User: The surface this minibinder covers on a glyoxalase from Arcicella is a patch of helices and connecting loops, where lysines and arginines surround several hydrophobic side chains.

Target sequence: MNRETDIKNIRPILTFEIEAEGELEKFQNEVLRPILKLQHELLKQIFKTYCDKRKGTFYKLSDKDKLIYIDQAVRKDMKFKHYLEGIITGVFTLEEYQNFLKNEEELTKRMVNLLVQRLQSGV

Starting binder sequence: ESEAVKRVKLEIRIAEAAFLAALLSDDPLYEAYEAGIMPEEIEKIEDENFFRKEEQYAVILERLEAELEAAEKAAQ

Co-folded model of the target and the binder:
Amino acid sequence: MNRETDIKNIRPILTFEIEAEGELEKFQNEVLRPILKLQHELLKQIFKTYCDKRKGTFYKLSDKDKLIYIDQAVRKDMKFKHYLEGIITGVFTLEEYQNFLKNEEELTKRMVNLLVQRLQSGV
Amino acid sequence: ESEAVKRVKLEIRIAEAAFLAALLSDDPLYEAYEAGIMPEEIEKIEDENFFRKEEQYAVILERLEAELEAAEKAAQ
């Protein structure tokens, strides 16, 4: 088993019409977005489980307020935020993790924003 | 639809709005930084605030849903 090769092979190939304008956008497009797409169905199930454990308040909300709930849950429930971050970073190659650390604060912000958008797409 | 049912439905919408306003109104991260609280403690404060706000809403909503059911039965 070669983890680095196998991880790259399971991730979807994405094409972008516009070239990335910087190191952060390049990492986002080549690493974060493919991994988020790979993990999409798992992330949906994780969020469903999260909601079910909290008396299902999410399901009672209007569609508009469901979007706000998702945003606030991912950003302000720190245990949940770190859990989701681990789902994404766990699929990095070691080289990608080292590159991530070079701009960790900014790339974490992008990762969280993408997680929010991904979960909101299911509303 | 009876006036009693309409009133409880309005209360449910108000409770939802109040819950979302509570979620959006806090910035405990900024306030804790100003107070010099360590990053680990700030995360715990954020987590406890989100849980508490949702629990308060769940209690209110459970009561209002019971009231709605009763009002609907009274209107039959």

How do the two meet?

Reply: The binder's first helix lays F19, L20, L23 and L24 across target D65, I68, Y69 and Q72. Its second helix runs from target H82 and M78, past Y69, to K60. All structures and outcomes here are computed predictions, plausible but untested by experiment. Each round is compared with the incumbent, the best design so far, and replacements always refer to the binder.

User: What does E46R/E54D/E65H do?

Reply: On the second helix, E46 rests on target M78 and E65 pairs with target K60. E54 lies against target R54 and hydrogen-bonds to target T57 and Y69. The combination is predicted to be severely damaging, and no reliable bound arrangement emerges. The shorter aspartate may fall short of its partners, but any of the replacements could be responsible.

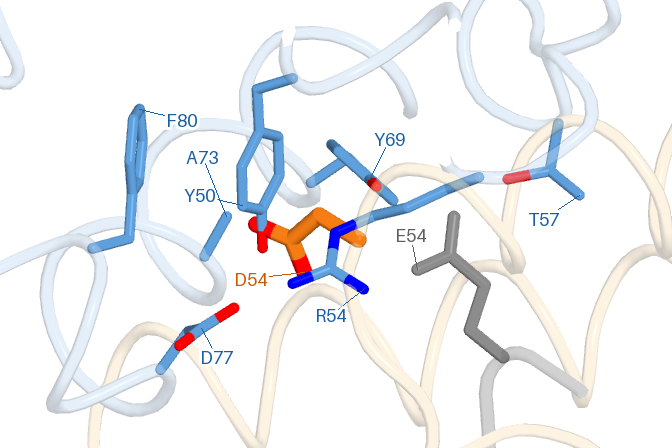
E54D laid onto the earlier pose near target R54, T57 and Y69, with the old side chain gray, the new one orange and target residues blue. These views use one predicted model apiece and draw its polar contacts as dashes; the text counts only contacts that most of the models share.

User: How about E16I/D47E/F50M?

Reply: E16 touches target L61 and D65 and hydrogen-bonds to target S62. D47 sits near the like-charged target D77, while F50 covers target Y69, Q72 and A73. This round is predicted to be very damaging. The binder's placement becomes uncertain, perhaps because polar anchoring and an aromatic ring go together.

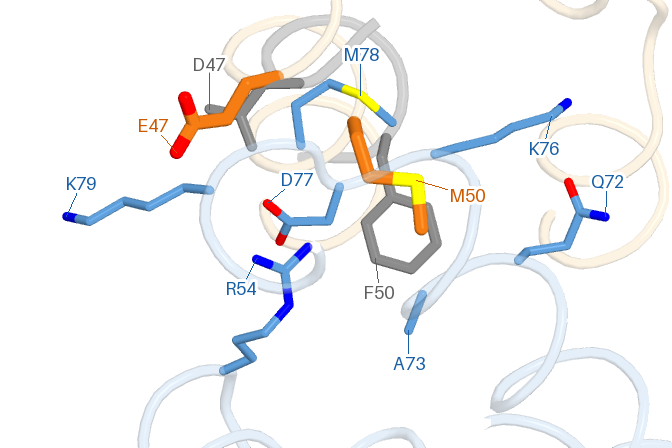
F50M and D47E beside target Q72, A73 and D77.

User: And E46L/A66K?

Reply: E46 leans on target M78, whereas A66, farther along the second helix, has no lasting target contact. The pair is predicted to be advantageous and becomes the incumbent. Neither new residue holds the target steadily. Elsewhere, binder D27 gains a salt bridge to target K76, and binder Y30 meets that lysine and hydrogen-bonds to its backbone, while binder L24 leaves target I68. The benefit may be indirect, and neither replacement can take sole credit.

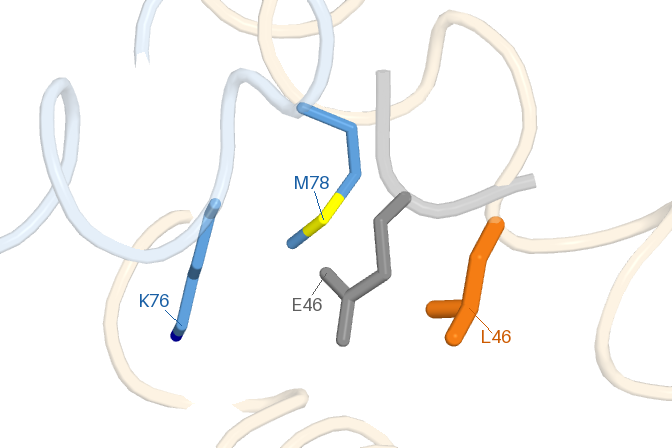
E46L near target K76 and M78.

User: What happens with Y30R?

Reply: Y30, on the first helix, lies against target K76 and M78 and bonds to the K76 backbone. Arginine here is predicted to be highly damaging. It settles against target R75, and binder D26 loses a salt bridge to target K76. Repulsion between neighboring positive charges is a likely cause.

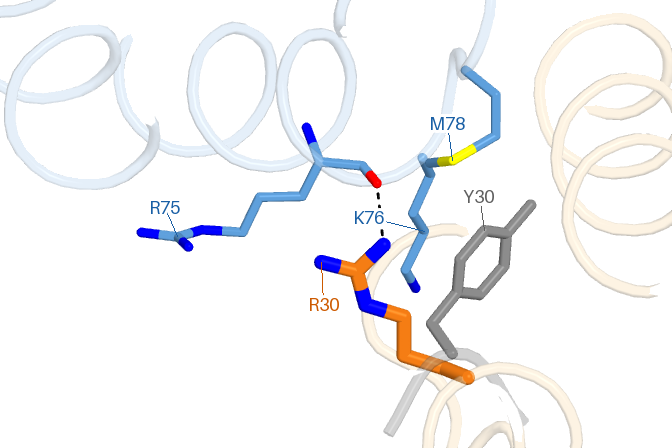
Y30R with target R75, K76 and M78.

User: What about F50V?

Reply: In the incumbent, F50 nestles among target R54, Y69, Q72, A73, K76 and D77. The replacement is predicted to be severely damaging, leaving no dependable pose. Valine is hydrophobic too, but probably too small to fill the space the ring occupies.

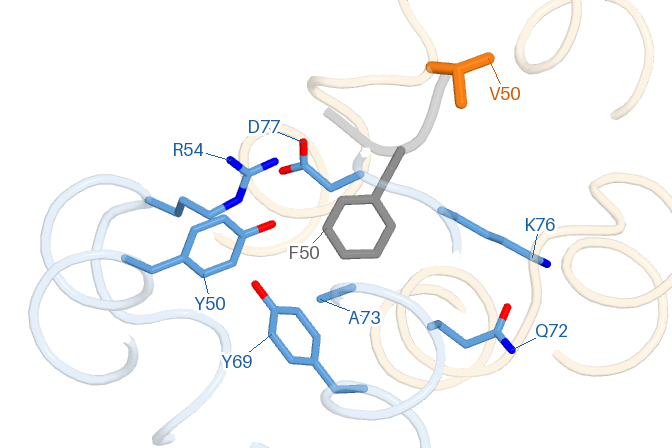
F50V laid onto the earlier pose among target R54, Y69, Q72 and A73.

User: How does Y57M fare?

Reply: Y57, on the second helix, covers target T57 and L61. Methionine is predicted to be very damaging, and the complex is no longer well defined. A flexible chain may be a poor substitute for a broad, flat ring on this surface.

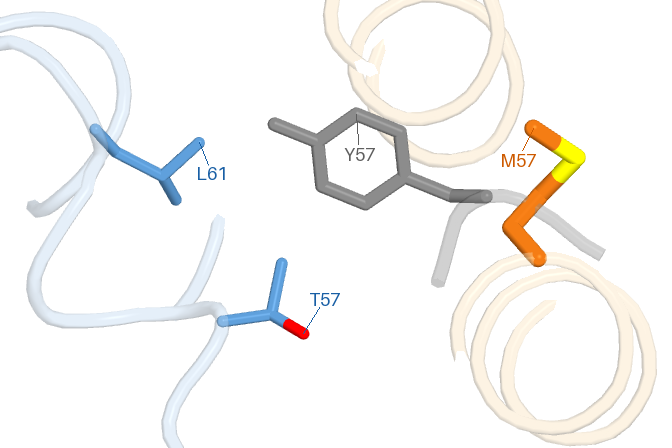
Y57M beside target T57 and L61.

User: What follows from F19W/F50S/L61R?

Reply: F19 touches target Y69, F50 occupies its site beside that tyrosine, and binder L61 rests on target K60. Together they are predicted to be heavily damaging, with no convincing placement. Serine removes the ring, tryptophan adds bulk and arginine brings positive charge toward a lysine, so each could contribute.

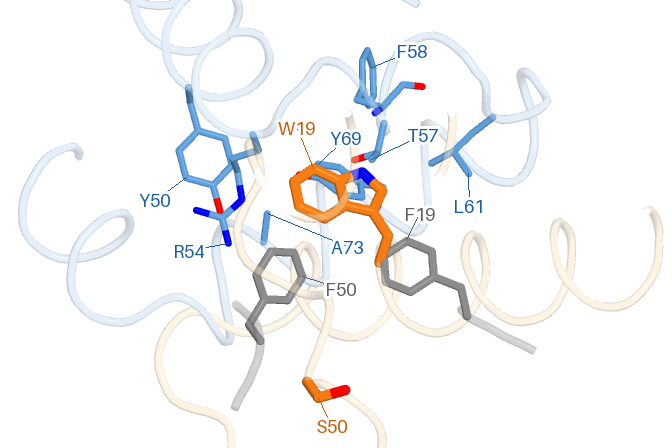
F50S and F19W laid onto the earlier pose near target R54, L61 and Y69.

User: And L20K?

Reply: L20, on the first helix, lies against target D65 and I68. Lysine is predicted to be strongly advantageous and is carried forward. It keeps the I68 contact and forms a salt bridge with D65, probably because it offers a hydrocarbon stem to one and a positive tip to the other. Binder F19 also reaches target L61 and binder E34 reaches target K109, although some contacts with target Q72 and K76 lapse.

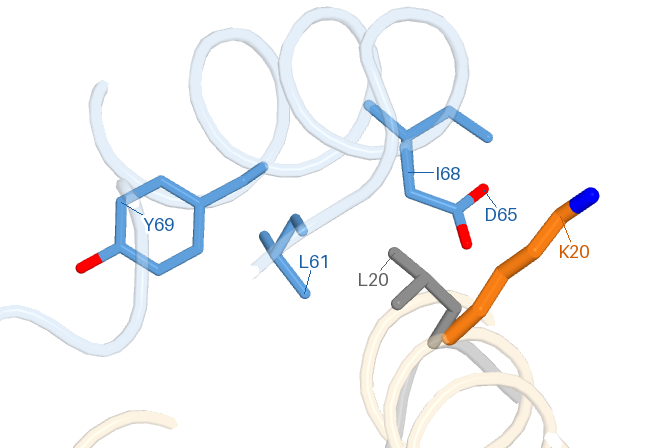
L20K with target D65 and I68.

User: What does F19M/D27Y/F50Y do?

Reply: F19 now touches target L61 and Y69, D27 pairs with target K76, and F50 lies between target Y69 and D77. This set is predicted to be severely damaging. No trustworthy pose remains. The missing charge pair, the lost ring at 19 or a crowded hydroxyl at 50 might explain it.

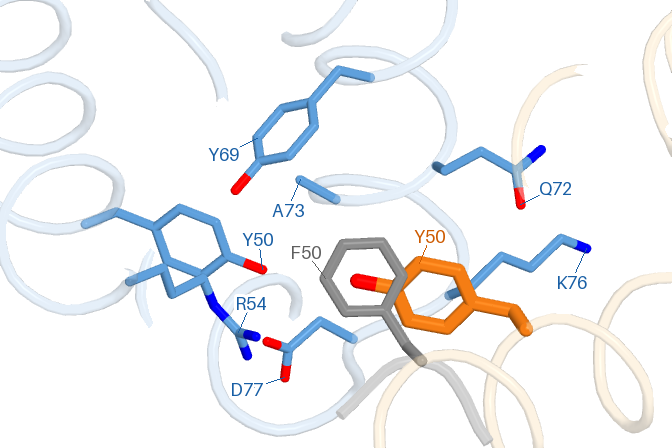
F50Y among target Y69, Q72, A73 and D77.

User: How about Y33L?

Reply: Y33, late in the first helix, rests on target M78. Leucine is predicted to be highly damaging, and the binder finds no settled position. Hydrophobic character alone seems insufficient, so the reach or shape of tyrosine may matter.

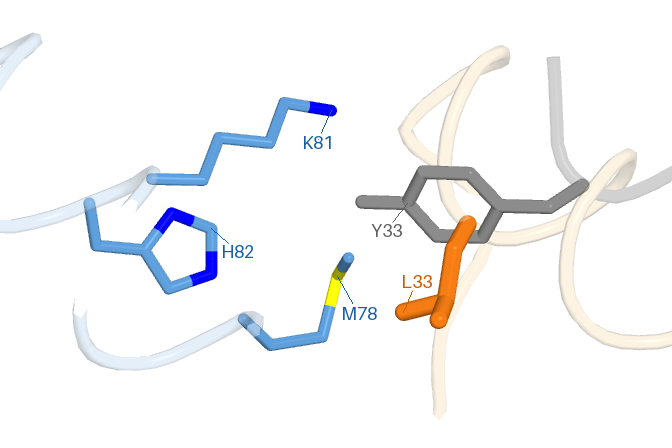
Y33L near target M78, K81 and H82.

User: What comes of E43W/F50Q?

Reply: E43 touches target M78 and hydrogen-bonds to target H82, while F50 sits against target Y69, A73 and their neighbors. The pair is predicted to be very damaging, without a credible bound arrangement. Tryptophan cannot accept a hydrogen bond as glutamate does, and glutamine lacks an aromatic face; either could be the problem.

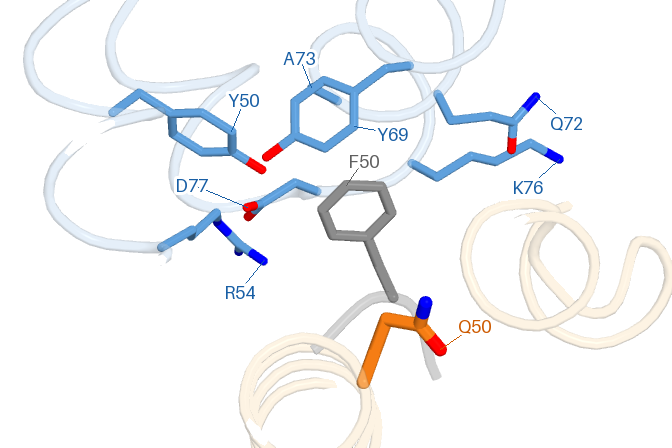
F50Q beside target Y69, Q72 and A73.

User: And Y33Q?

Reply: The incumbent still has Y33 against target M78. Glutamine is predicted to be severely damaging. It keeps touching M78, but binder E43 loses its packing against target H82, and binder D47 loses a salt bridge to target K79. Taken with the leucine result, this suggests that tyrosine supports the surrounding interface in a way smaller side chains do not.

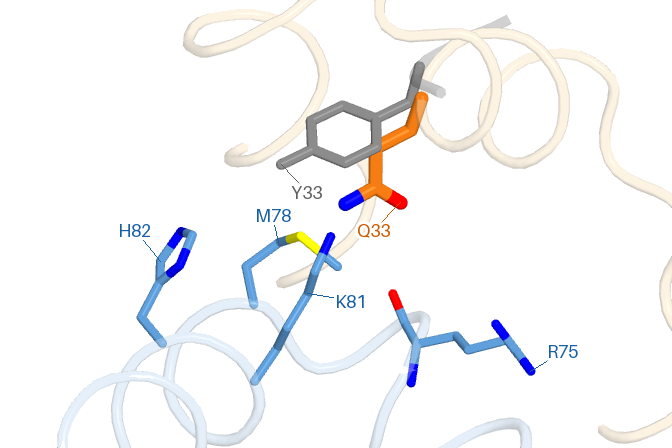
Y33Q with target M78, K81 and H82.

User: What happens with K20G/F50I/E54W?

Reply: K20 pairs with target D65, and F50 adjoins target Y69 and A73. E54 forms a salt bridge with target R54 and hydrogen-bonds to target T57 and Y69. The round is predicted to be heavily damaging, and the pose becomes unreliable. Charge pairs and ring packing are removed at once, and glycine may loosen the helix, so the cause cannot be isolated.

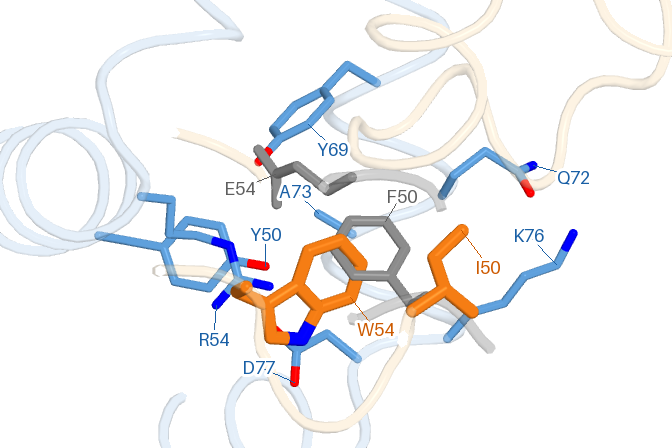
E54W and F50I laid onto the earlier pose near target R54, Y69 and A73.

User: How does K20I/D47T/F51N fare?

Reply: K20 contacts target D65 and I68. D47 pairs with target K79 and bonds to the backbone of target M78, but lies near the negative target D77. F51 only grazes target R54. The combination is predicted to be advantageous, making it the incumbent.

I20 touches the same target residues without the salt bridge, so that bridge is dispensable in this setting. T47 keeps the M78 bond and adds a backbone-to-backbone hydrogen bond with target K76, while N51 hydrogen-bonds to target R54. Binder L24 also regains target I68 and Q72. Less repulsion and new polar contacts may outweigh the lost charge pairs, though no replacement is assessed alone.

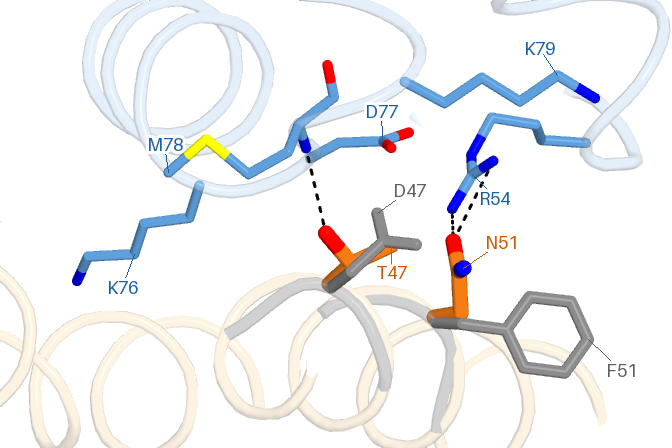
D47T and F51N with target R54, K76, D77 and M78.

User: What about N51E/Y57Q?

Reply: N51 bonds to target R54, and Y57 spans target T57 and L61. These replacements are predicted to be damaging. E51 gains a salt bridge to target K79 but approaches the like-charged target D77. Q57 retains only target T57, and binder E16 loses its hydrogen bonds to target S62. Repulsion and thinner packing may both play a part.

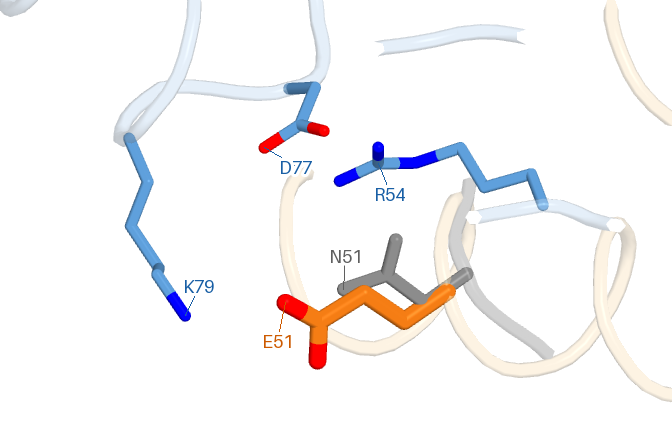
N51E near target R54, D77 and K79.

User: And Y30W/F50R?

Reply: Y30 lies along target R75 and K76, while F50 contacts target R54, Y69, Q72, A73 and D77. The pair is predicted to be highly damaging. W30 touches target K76 and M78, R50 keeps only target A73 and D77, and binder L23 loses its hold on target Q72 and K76. A poor fit for arginine would agree with the other results at 50, but tryptophan may share the blame.

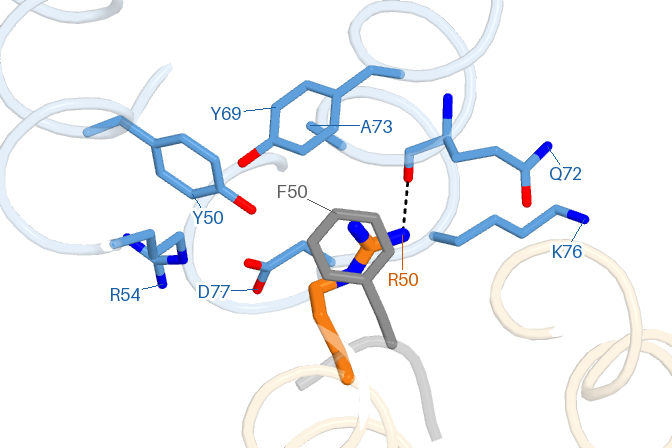
F50R among target R54, Y69, A73 and D77.

User: What does L23H/E34D/N51Y do?

Reply: L23 rests on target Q72 and bonds through its backbone to target K76. E34 touches target K109, and N51 bonds to target R54. This round is predicted to be very damaging. H23 preserves the leucine's contacts, D34 merely brushes target E105, and Y51 hydrogen-bonds to target D77. Binder T47 loses its backbone bond to target K76, and binder F50 leaves target R54. The bulkier residue at 51 may disturb its neighbors, but the contacts do not clearly explain so large a drop.

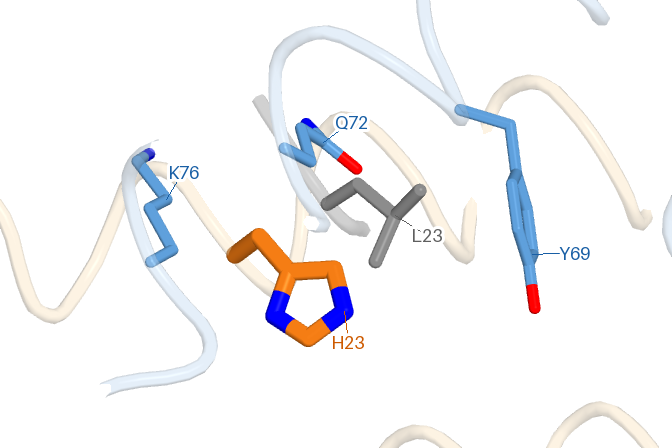
L23H beside target Y69, Q72 and K76.

User: How about L24Q/E55Y?

Reply: L24 touches target I68 and Q72, and E55 forms a salt bridge with target K55. The pair is predicted to be tolerated, with essentially no change, so the incumbent stays. Q24 still meets target I68, while Y55 has no lasting partner. The lost contacts appear to matter little, unless the two effects offset each other.

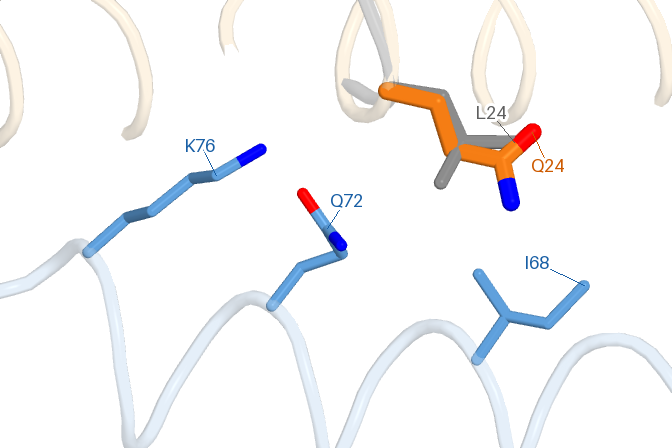
L24Q with target I68, Q72 and K76.

User: Which design is best overall, and what does this target want from a binder?

Reply: The best carries L20I/E46L/D47T/F51N/A66K relative to the start. Together these are predicted to be strongly advantageous, with a confidently modelled interface.

Final binder sequence: ESEAVKRVKLEIRIAEAAFIAALLSDDPLYEAYEAGIMPEEIEKILTENFNRKEEQYAVILERLEKELEAAEKAAQ

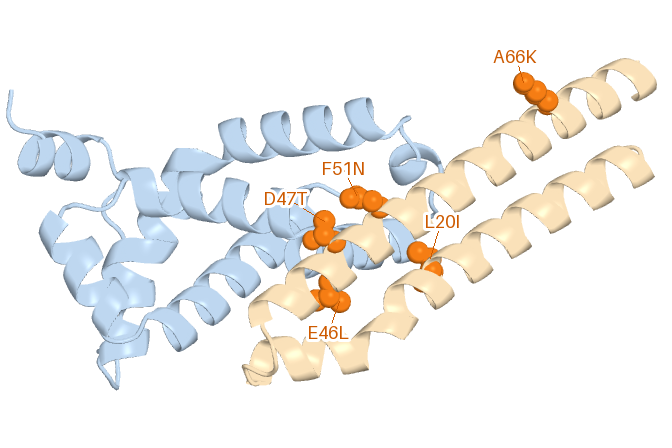
The whole final complex, with the target pale blue, the binder pale orange and side chains that differ from the start as orange spheres.

The predictions favor aromatic side chains at the core of the interface: phenylalanine at binder position 50 against target Y69 and A73, and tyrosines at 30, 33 and 57 against target K76, M78 and L61, respectively. Each has support from a single replacement.

Around them, the predictions favor polar partners for the target's side chains and exposed backbone. Binder E54 and N51 serve target R54, E43 serves target H82, and a neutral T47 suits the neighborhood of target D77, although this evidence comes from combined replacements. At binder position 20, facing target D65 and I68, lysine does far better than leucine, and isoleucine works alongside T47 and N51. Binder positions 24 and 55 appear more forgiving.

The predictions argue against trading those aromatic rings for smaller or more flexible side chains, and against placing positive charge beside target R75 or, less certainly, negative charge beside target D77.